# Fitting a nanobody to a DUF1456 protein

A tyrosine sits on one helix of our target, with leucines for neighbors. It belongs to a DUF1456 family protein from an unclassified Gilliamella, possibly just one domain of it, and the binder facing it is a 123-residue nanobody.

Target sequence: MLFIMQANKIFNNLLHLAGLVETLDVVVELMKKSGYEVSISQIRDWRRSKNSKNYRAVPDYALEVLFNYLFDLKKSNVKNVL

Starting nanobody: QVQLVETGGGLVQAGGSLRLSCVASGGTEGIAEMGWFRQAPGKERDFVAGILLVVDLPYYQDSVKGRFTISRDNAKNTVYLQMNSLKPEDTAVYYCKAKYDPFSRVPGPRDVWGRGTLVTVSS

Predicted starting complex, target first:
């Protein structure tokens, strides 16, 4: 069975899984490293539900950046040495 | 669970430099971030600098940008804080922090702190 989630819900879940929900300034730096200039305000807007009055859909690149970071974390967990 | 030991603190004149070291030992597998925080007497512990290890991404509090540099040596399990152009306002106990990634299977807290090292910057 295929379940389709709203993109902003997916973005918020990726923030939680990456451990970044409490440090959105780090998210800004991750986006910048990937070539995207974003603000904390934009990131907060991407967490709004679709039913919000001023809803703004998260762009695909923001999902990709967070997903790739999660993938890197998972991959490095086997060999993550300081 | 990882153990963190900071060294390199001391007394230095304003305008001088210090290099702090944080040696990690024990359960270092699965650490996603390392960072430095500082606490002046009677104040809250404030963020100074951090590094996302898997993507080698340093980031800094605005007040230290251009003066402080965080770096690491994976072979030595060590994170450094190079502090240049020091000011009396930088006087604090400096703490190293490690944060485990959400995929880590470690017992106990995901945020681990060192015991701190005192930096005193005189006028």
């Amino acid at each position: 069975m295929l379940f389709i989630m709203q993109a902003n819900k997916i973005f918020n879940n990726l923030l939680h899984l990456a451990g970044l929900v409490e440090t959105l300034d780090v998210v800004v730096e991750l986006m910048k490293k990937s070539g995207y200039e974003v603000s904390i305000s934009q990131i907060r807007d991407w967490r709004r539900s679709k039913n919000s009055k001023n809803y703004r859909a998260v762009p695909d690149y923001a999902l990709e950046v967070l997903f790739n970071y999660l993938f890197d974390l998972k991959k490095s967990n086997v060999k993550n040495v300081l | 669970q990882v153990q963190l030991v900071e060294t390199g603190g001391g007394l230095v004149q304003a305008g001088g430099s210090l290099r702090l070291s944080c040696v990690a030992s024990g359960g270092t597998e699965g650490i996603a971030e390392m960072g430095w925080f500082r606490q002046a007497p009677g104040k809250e512990r404030d963020f100074v600098a951090g590094i996302l290890l898997v993507v080698d991404l340093p980031y800094y509090q605005d007040s230290v940008k251009g003066r402080f540099t965080i770096s690491r040596d994976n072979a030595k399990n060590t994170v450094y804080l190079q502090m240049n152009s020091l000011k009396p306002e930088d006087t604090a106990v400096y703490y190293c922090k490690a944060k485990y990634d959400p995929f880590s299977r470690v017992p106990g807290p995901r945020d681990v702190w060192g015991r701190g090292t005192l930096v005193t910057v005189s006028s």

Residues are numbered sequentially along each chain, not by an antibody scheme. Every structure and every change in binding here is a computer prediction, not a measurement.

At the start, the nanobody's CDR2 loop lies across the target's Tyr69 and a helix carrying Val26 and Leu30. CDR3 reaches the target's Leu17, Ala18, Leu70 and Leu73, while several binder residues gather around its final residue, Leu82. Each candidate mutates the working design, the best nanobody so far, and is compared with it.

## 1. Leu53 to Asp

The binder's Leu53, in CDR2, rests against the target's Leu82. Changing it to Asp likely makes a looser binder than the working design. The candidate has no reliable modelled pose, but a charged carboxylate is plausibly a poor partner for a leucine. Leu53 stays.

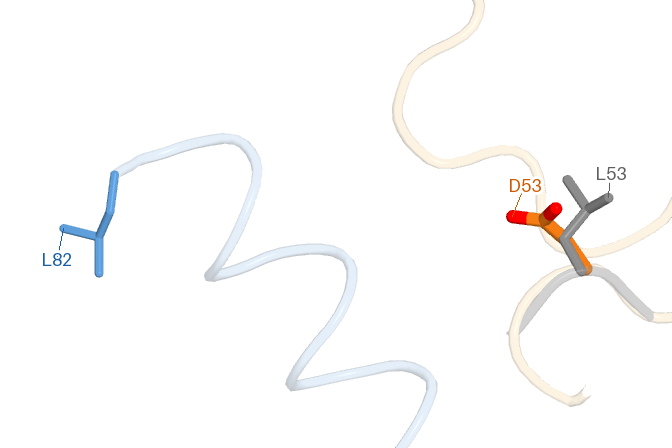
Leu53 to Asp near the target's Leu82, with the old side chain in gray, the new one in orange and the target in blue. Dashes in these pictures mark polar contacts in a single prediction; a bond that most other predictions lack is treated as absent in the text.

## 2. Tyr59 to Trp

Tyr59, also in CDR2, leans on the target's Val26. Introduced into this binder, Trp is a predicted improvement for binding, and the candidate becomes the working design. Trp59 meets the same valine, so the contacts alone don't explain the gain. Its larger ring may cover that part of the helix more fully.

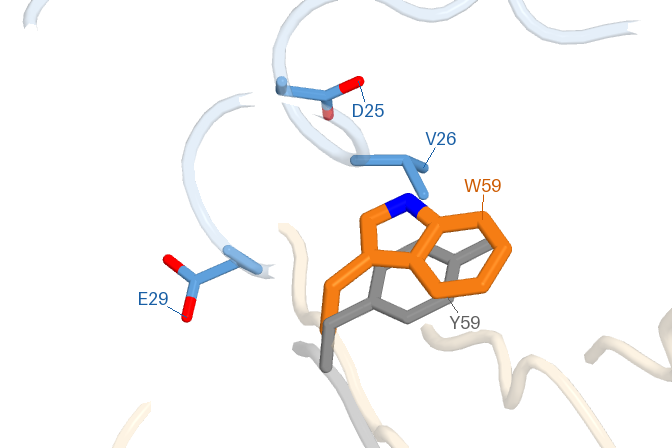
Tyr59 to Trp beside the target's Asp25, Val26 and Glu29.

## 3. Leu52 to Phe

CDR2's Leu52 sits against the target's Val26 and Tyr69. Engineered into the working design, Phe is predicted to loosen binding sharply. No dependable pose emerges. Both side chains are hydrophobic, so shape is the likely problem: a rigid ring may not fit between the two helices. Leu52 is kept.

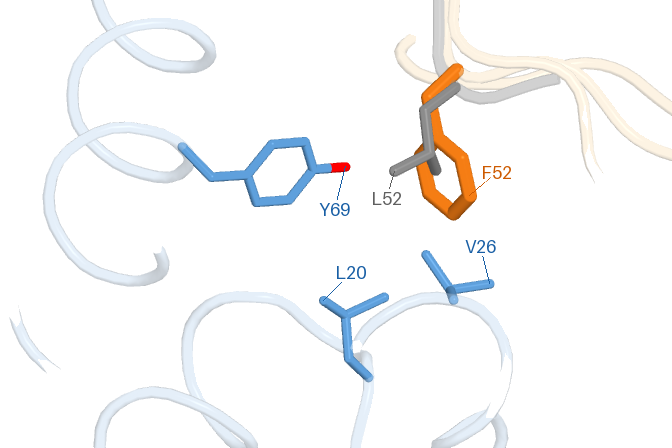
Leu52 to Phe among the target's Leu20, Val26 and Tyr69.

## 4. Val106 to Thr

Val106, in CDR3, has no consistent contact with the target. The Thr variant's predicted binding parallels the working design's. Thr106 stays clear of the target too, which probably explains why a new hydroxyl matters so little. The mutation is not carried forward.

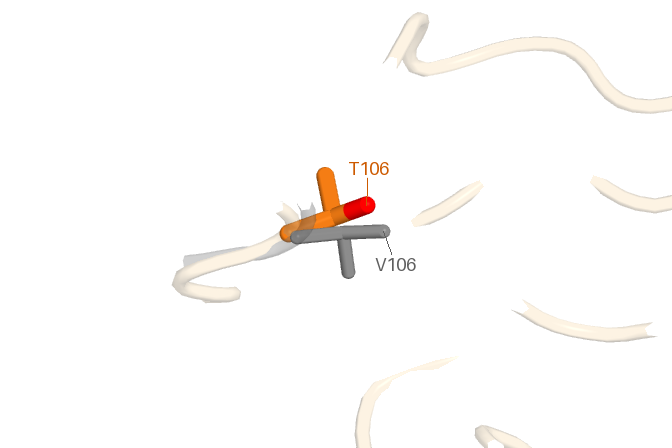
Val106 to Thr, with no target residue close enough to draw.

## 5. Leu53 to Tyr

In the working design, Leu53 only grazes the target's Val81 and Leu82. With Tyr here, predicted binding weakens. The ring finds no lasting contact, suggesting that a compact aliphatic side chain suits the target's tail better than a long aromatic one. We keep the leucine.

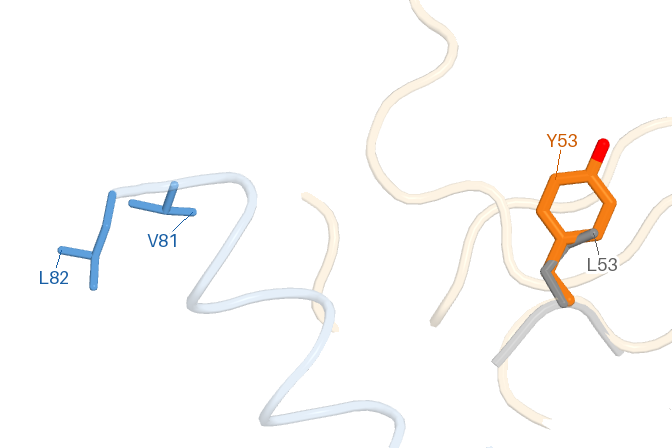
Leu53 to Tyr near the target's Val81 and Leu82.

## 6. Val55 to Thr

Val55, in CDR2, lies against the target's Tyr69. If you change it to Thr, predicted binding goes down steeply, and the complex has no trustworthy pose. Thr is nearly the same shape as Val but trades a methyl for a hydroxyl, so this spot probably needs a nonpolar surface. Val55 stays.

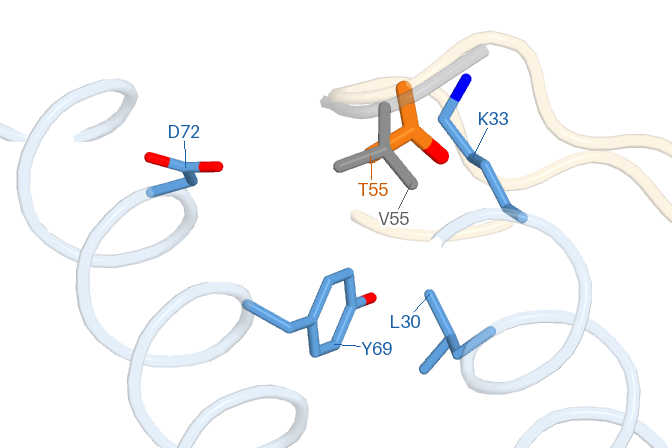
Val55 to Thr with the target's Leu30, Lys33, Tyr69 and Asp72.

## 7. Leu57 to Phe

CDR2's Leu57 nestles among the target's Glu29, Leu30 and Lys33. Changing it to Phe likely makes a much looser binder. With no convincing pose to inspect, we can only infer that a flat ring fits this stretch of helix less well than a branched leucine. The mutation is dropped.

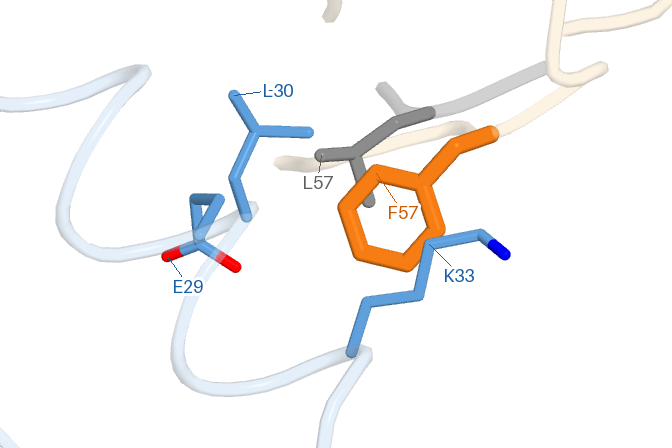
Leu57 to Phe against the target's Glu29, Leu30 and Lys33.

## 8. Leu57 to Arg

This candidate puts Arg in place of the same leucine, beside the target's Glu29, Leu30 and Lys33. It is a major predicted setback for binding, again without a reliable pose. Arg could in principle pair with Glu29, but it would also bring charge close to Lys33 and Leu30. Taken with Phe, this suggests that both leucine's shape and its greasiness matter, and Leu57 remains.

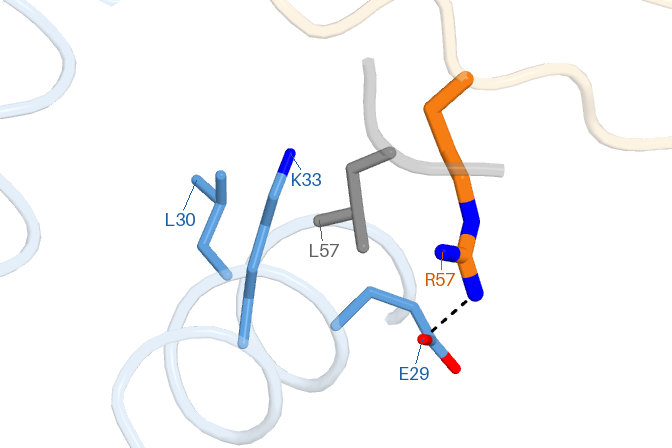
Leu57 to Arg beside the target's Glu29, Leu30 and Lys33.

## 9. Ser104 to Ala

Ser104, in CDR3, just brushes the target's Asn77. The mutation to Ala is expected to preserve binding. Ala104 has no persistent contact, while the binder's Pro102 picks up the target's Gly19. The serine hydroxyl seems to contribute little, and the working design is unchanged.

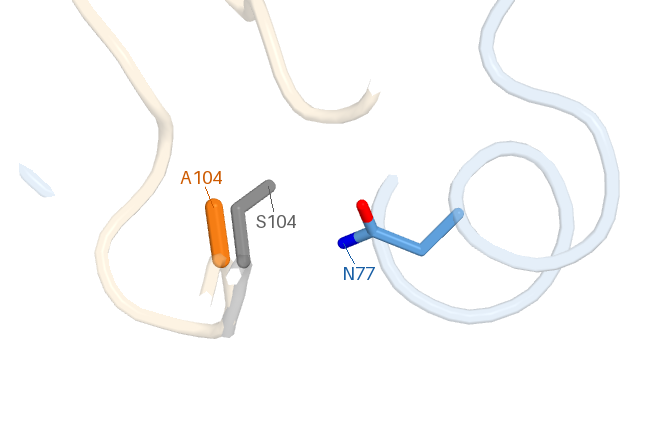
Ser104 to Ala near the target's Asn77.

## 10. Leu53 to Arg

Here Arg replaces Leu53 and its light touch on the target's Val81 and Leu82. In the prediction, the variant badly underperforms the working design.

Arg53 does hydrogen-bond to the target's Ser76 and Asn77. The binder's Asp56 also gains a backbone hydrogen bond with the target's Lys33, and Pro102 reaches Gly19. These additions don't explain the loss. As with Asp and Tyr, giving up a compact nonpolar side chain may be the cost, so Leu53 stays.

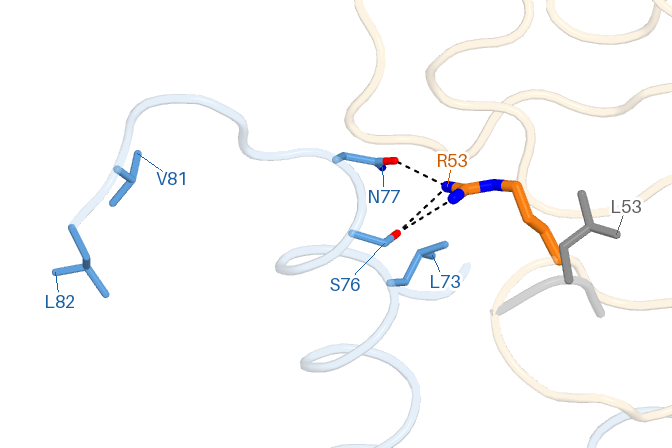
Leu53 to Arg with the target's Leu73, Ser76, Asn77, Val81 and Leu82.

## 11. Ile31 to Phe and Met34 to Val

Both positions are in CDR1. Ile31 skims the target's Leu82, and Met34 has no stable contact in the working design. With Phe31 and Val34 together, predicted binding improves, and both are carried forward.

Phe31 settles against Leu82, and Val34 touches it lightly. The binder's framework residue Ala24 joins them, while Pro102 gains the target's Leu73. A snugger hydrophobic cradle for Leu82 is a plausible cause, though neither mutation can be credited alone.

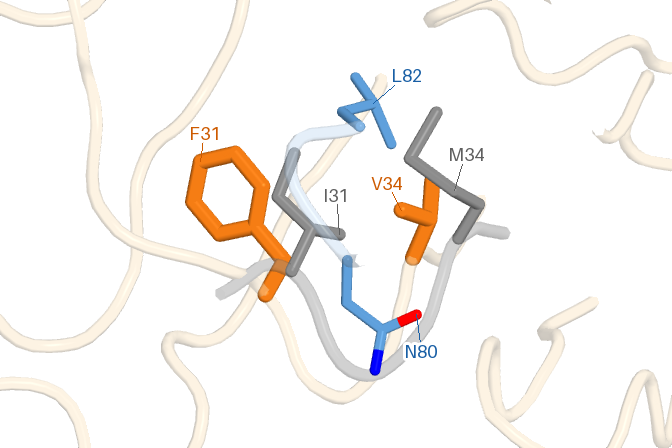
Ile31 to Phe and Met34 to Val near the target's Asn80 and Leu82.

## 12. Phe31 to Tyr and Leu52 to Ala

Phe31 rests on the target's Leu82, and Leu52 contacts its Val26, Leu30 and Tyr69. If you make them Tyr and Ala respectively, predicted binding falls a long way. No credible pose results. Ala could leave a hollow between the helices, and Tyr could bring an unwelcome hydroxyl to Leu82, but the effects can't be separated. Neither is kept.

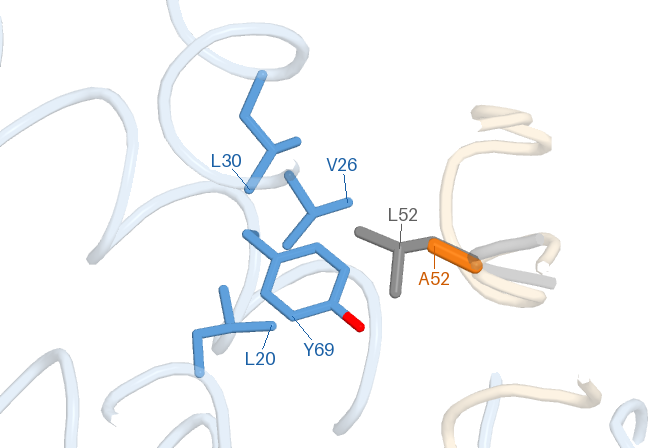
Leu52 to Ala, laid onto the earlier design's pose, with the target's Leu20, Val26, Leu30 and Tyr69.

## 13. Ala32 to Ser

CDR1's Ala32 makes glancing contact with the target's Tyr69 and Leu73. Ser likely makes the binder neither tighter nor looser. It keeps the same faint contacts, so there seems to be room for a hydroxyl but no reward for one. Ala32 stays.

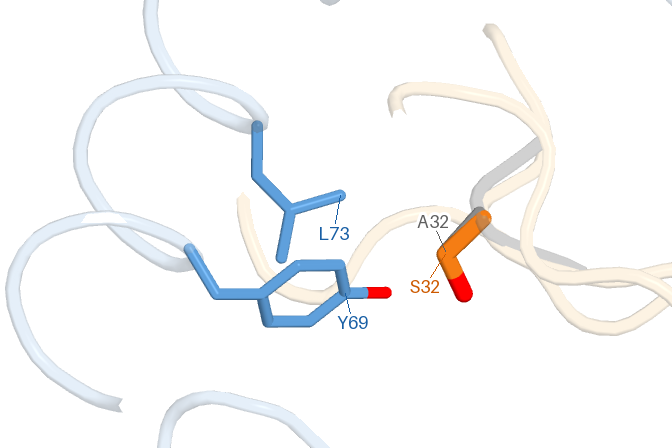
Ala32 to Ser near the target's Tyr69 and Leu73.

## 14. Glu33 to Gln

The binder's Glu33, in CDR1, only just reaches the target's Gly19. Gln here is a predicted improvement for binding, and it joins the working design.

Gln33 hydrogen-bonds to the backbone of Gly19, while the binder's Lys99 loses its own bond to that backbone. Trp59 also spreads onto the target's Thr23 and Asp25. Unlike a carboxylate, an amide can donate a hydrogen bond, and shedding a negative charge may help near the target's acidic Glu22 and Asp25.

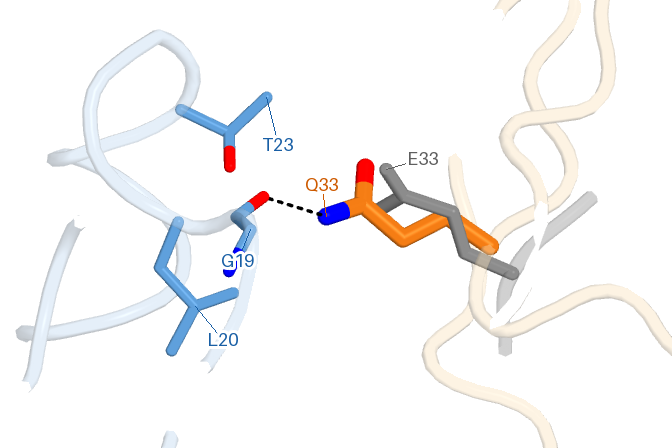
Glu33 to Gln beside the target's Gly19, Leu20 and Thr23.

## 15. Leu53 to Ala and Trp59 to Phe

Leu53 now lies against the target's Leu82. Trp59 covers its Thr23, Asp25 and Val26 and hydrogen-bonds to Asp25. Engineered in together, Ala53 and Phe59 are predicted to loosen binding greatly.

Ala53 has no lasting contact, Phe59 retains only Val26, and Gln33 loses its bond to the target's Gly19. Both side chains shrink, and Phe lacks tryptophan's ring NH, so either mutation could be responsible. Both are dropped.

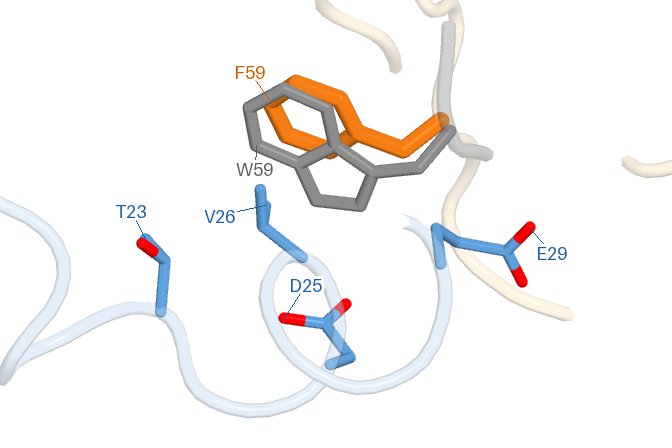
Trp59 to Phe with the target's Thr23, Asp25, Val26 and Glu29.

## 16. Leu52 to Ile

Leu52 is in contact with the target's Val26 and Tyr69. The Ile variant's predicted binding is on a par with the working design's.

Ile52 holds both partners and adds Leu30. The binder's Gln33 leaves Gly19 to touch Val26 and hydrogen-bond to Tyr69, Leu53 shifts from the target's Leu82 to Asn80, and Val55 loses Tyr69. An aliphatic side chain of the same size appears acceptable, with the rearrangements roughly cancelling. Leu52 is retained.

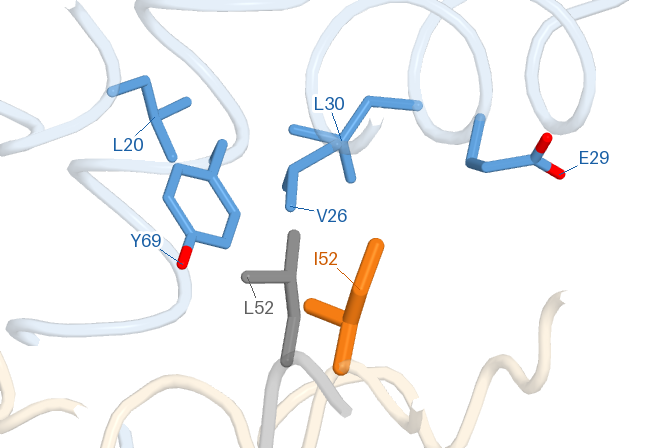
Leu52 to Ile among the target's Leu20, Val26, Glu29, Leu30 and Tyr69.

## 17. Leu52 to Lys

Next, Lys takes Leu52's place against the target's Val26 and Tyr69. With this mutation, predicted binding weakens dramatically, leaving no dependable pose. Burying a charge in this hydrophobic patch is probably too costly, even with the target's Glu29 nearby. The leucine stays.

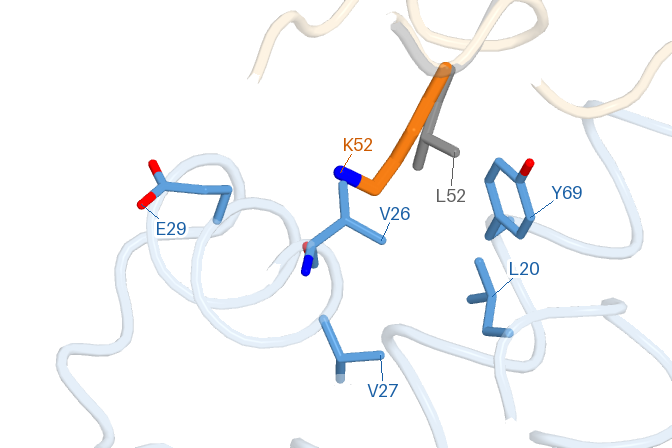
Leu52 to Lys, laid onto the earlier design's pose, with the target's Leu20, Val26, Val27, Glu29 and Tyr69.

## 18. Phe31 to Ile and Trp59 to Tyr

Phe31 sits on the target's Leu82, while Trp59 spans its Thr23, Asp25 and Val26, with a hydrogen bond to Asp25. If you restore the starting Ile and Tyr, predicted binding drops sharply.

Ile31 merely grazes Leu82, and Tyr59 keeps only Val26. The binder's Arg72 loses a hydrogen bond to the Leu82 backbone, and Pro102 loses the target's Ala18 and Leu73. New contacts from the binder's Thr28 and Asn74 to Leu82, and from Asp101 to Leu73, apparently don't compensate. The loss fits the earlier gain from Trp59, though Phe31's share is unknown. Both mutations are discarded.

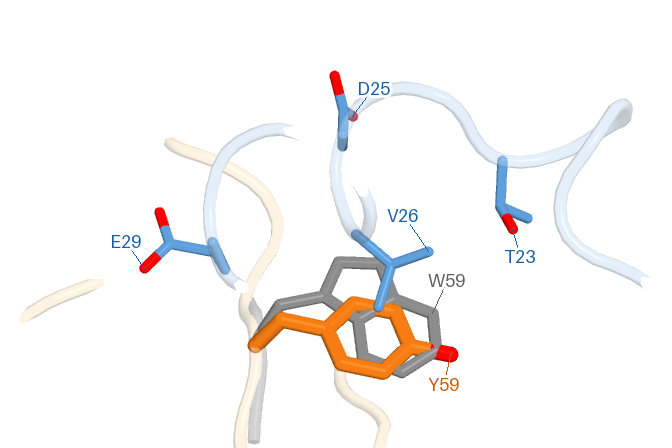
Trp59 to Tyr beside the target's Thr23, Asp25, Val26 and Glu29.

## 19. Leu52 to Phe

This mutation returns with Phe31, Gln33 and Val34 now in place, and Leu52 still touching the target's Val26 and Tyr69. Phe likely makes a far looser binder than the working design.

This time there is a pose to read. Phe52 contacts Val26 and Leu30 but not Tyr69, and Val55 loses that tyrosine too. Gln33 gives up its bond to Gly19, and Trp59 trades the target's Thr23 for Glu29. The ring seems to push its neighbors out of place, so Leu52 stays.

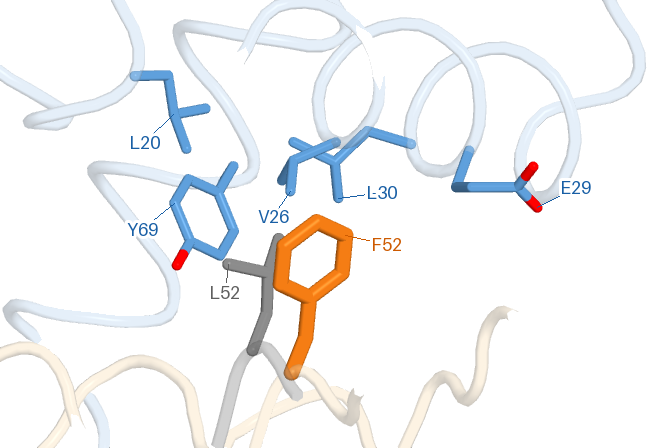
Leu52 to Phe with the target's Leu20, Val26, Glu29, Leu30 and Tyr69.

## What this target wants

The best design is candidate 14, carrying Ile31 to Phe, Glu33 to Gln, Met34 to Val and Tyr59 to Trp. It is predicted to bind far better than the start, with a confidently modelled interface.

Final nanobody: QVQLVETGGGLVQAGGSLRLSCVASGGTEGFAQVGWFRQAPGKERDFVAGILLVVDLPWYQDSVKGRFTISRDNAKNTVYLQMNSLKPEDTAVYYCKAKYDPFSRVPGPRDVWGRGTLVTVSS

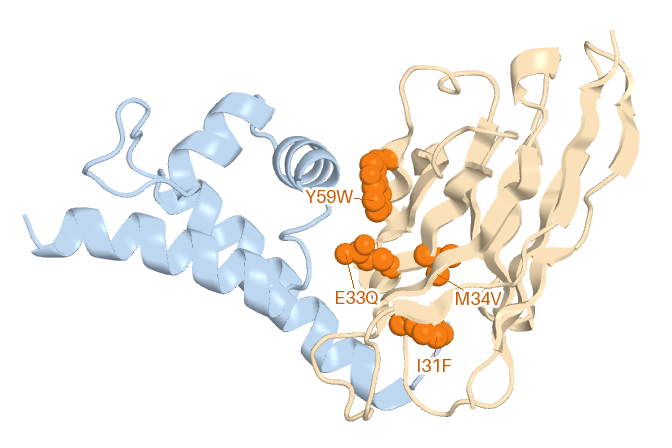
The whole final complex, with the target in pale blue, the binder in pale orange and the side chains that differ from the start as orange spheres.

The predictions favor a closely fitted, aliphatic CDR2. Binder position 52 takes Leu or Ile against the target's Val26 and Tyr69. Val55 suits Tyr69, Leu57 suits the patch around Leu30, and Leu53 suits the target's tail. At position 59, the favored residue is Trp, which can both cover Val26 and hydrogen-bond to Asp25.

In CDR1, the models prefer neutral Gln33 to Glu near the target's Gly19, and the Phe31 and Val34 pair around Leu82. The framework's Arg72 and Asn77 hydrogen-bond to that leucine's backbone. The binder's Val54, Pro102 and Phe103 add hydrophobic contact around the target's Leu73, and Lys99 forms a salt bridge with its Glu22, though none of these binder positions is tested by mutation.

Small swaps at binder positions 32, 104 and 106 make little predicted difference. What the predictions warn against is charge or an aromatic ring at 52, 53 or 57, and a hydroxyl at 55, where even a near match in shape is not enough.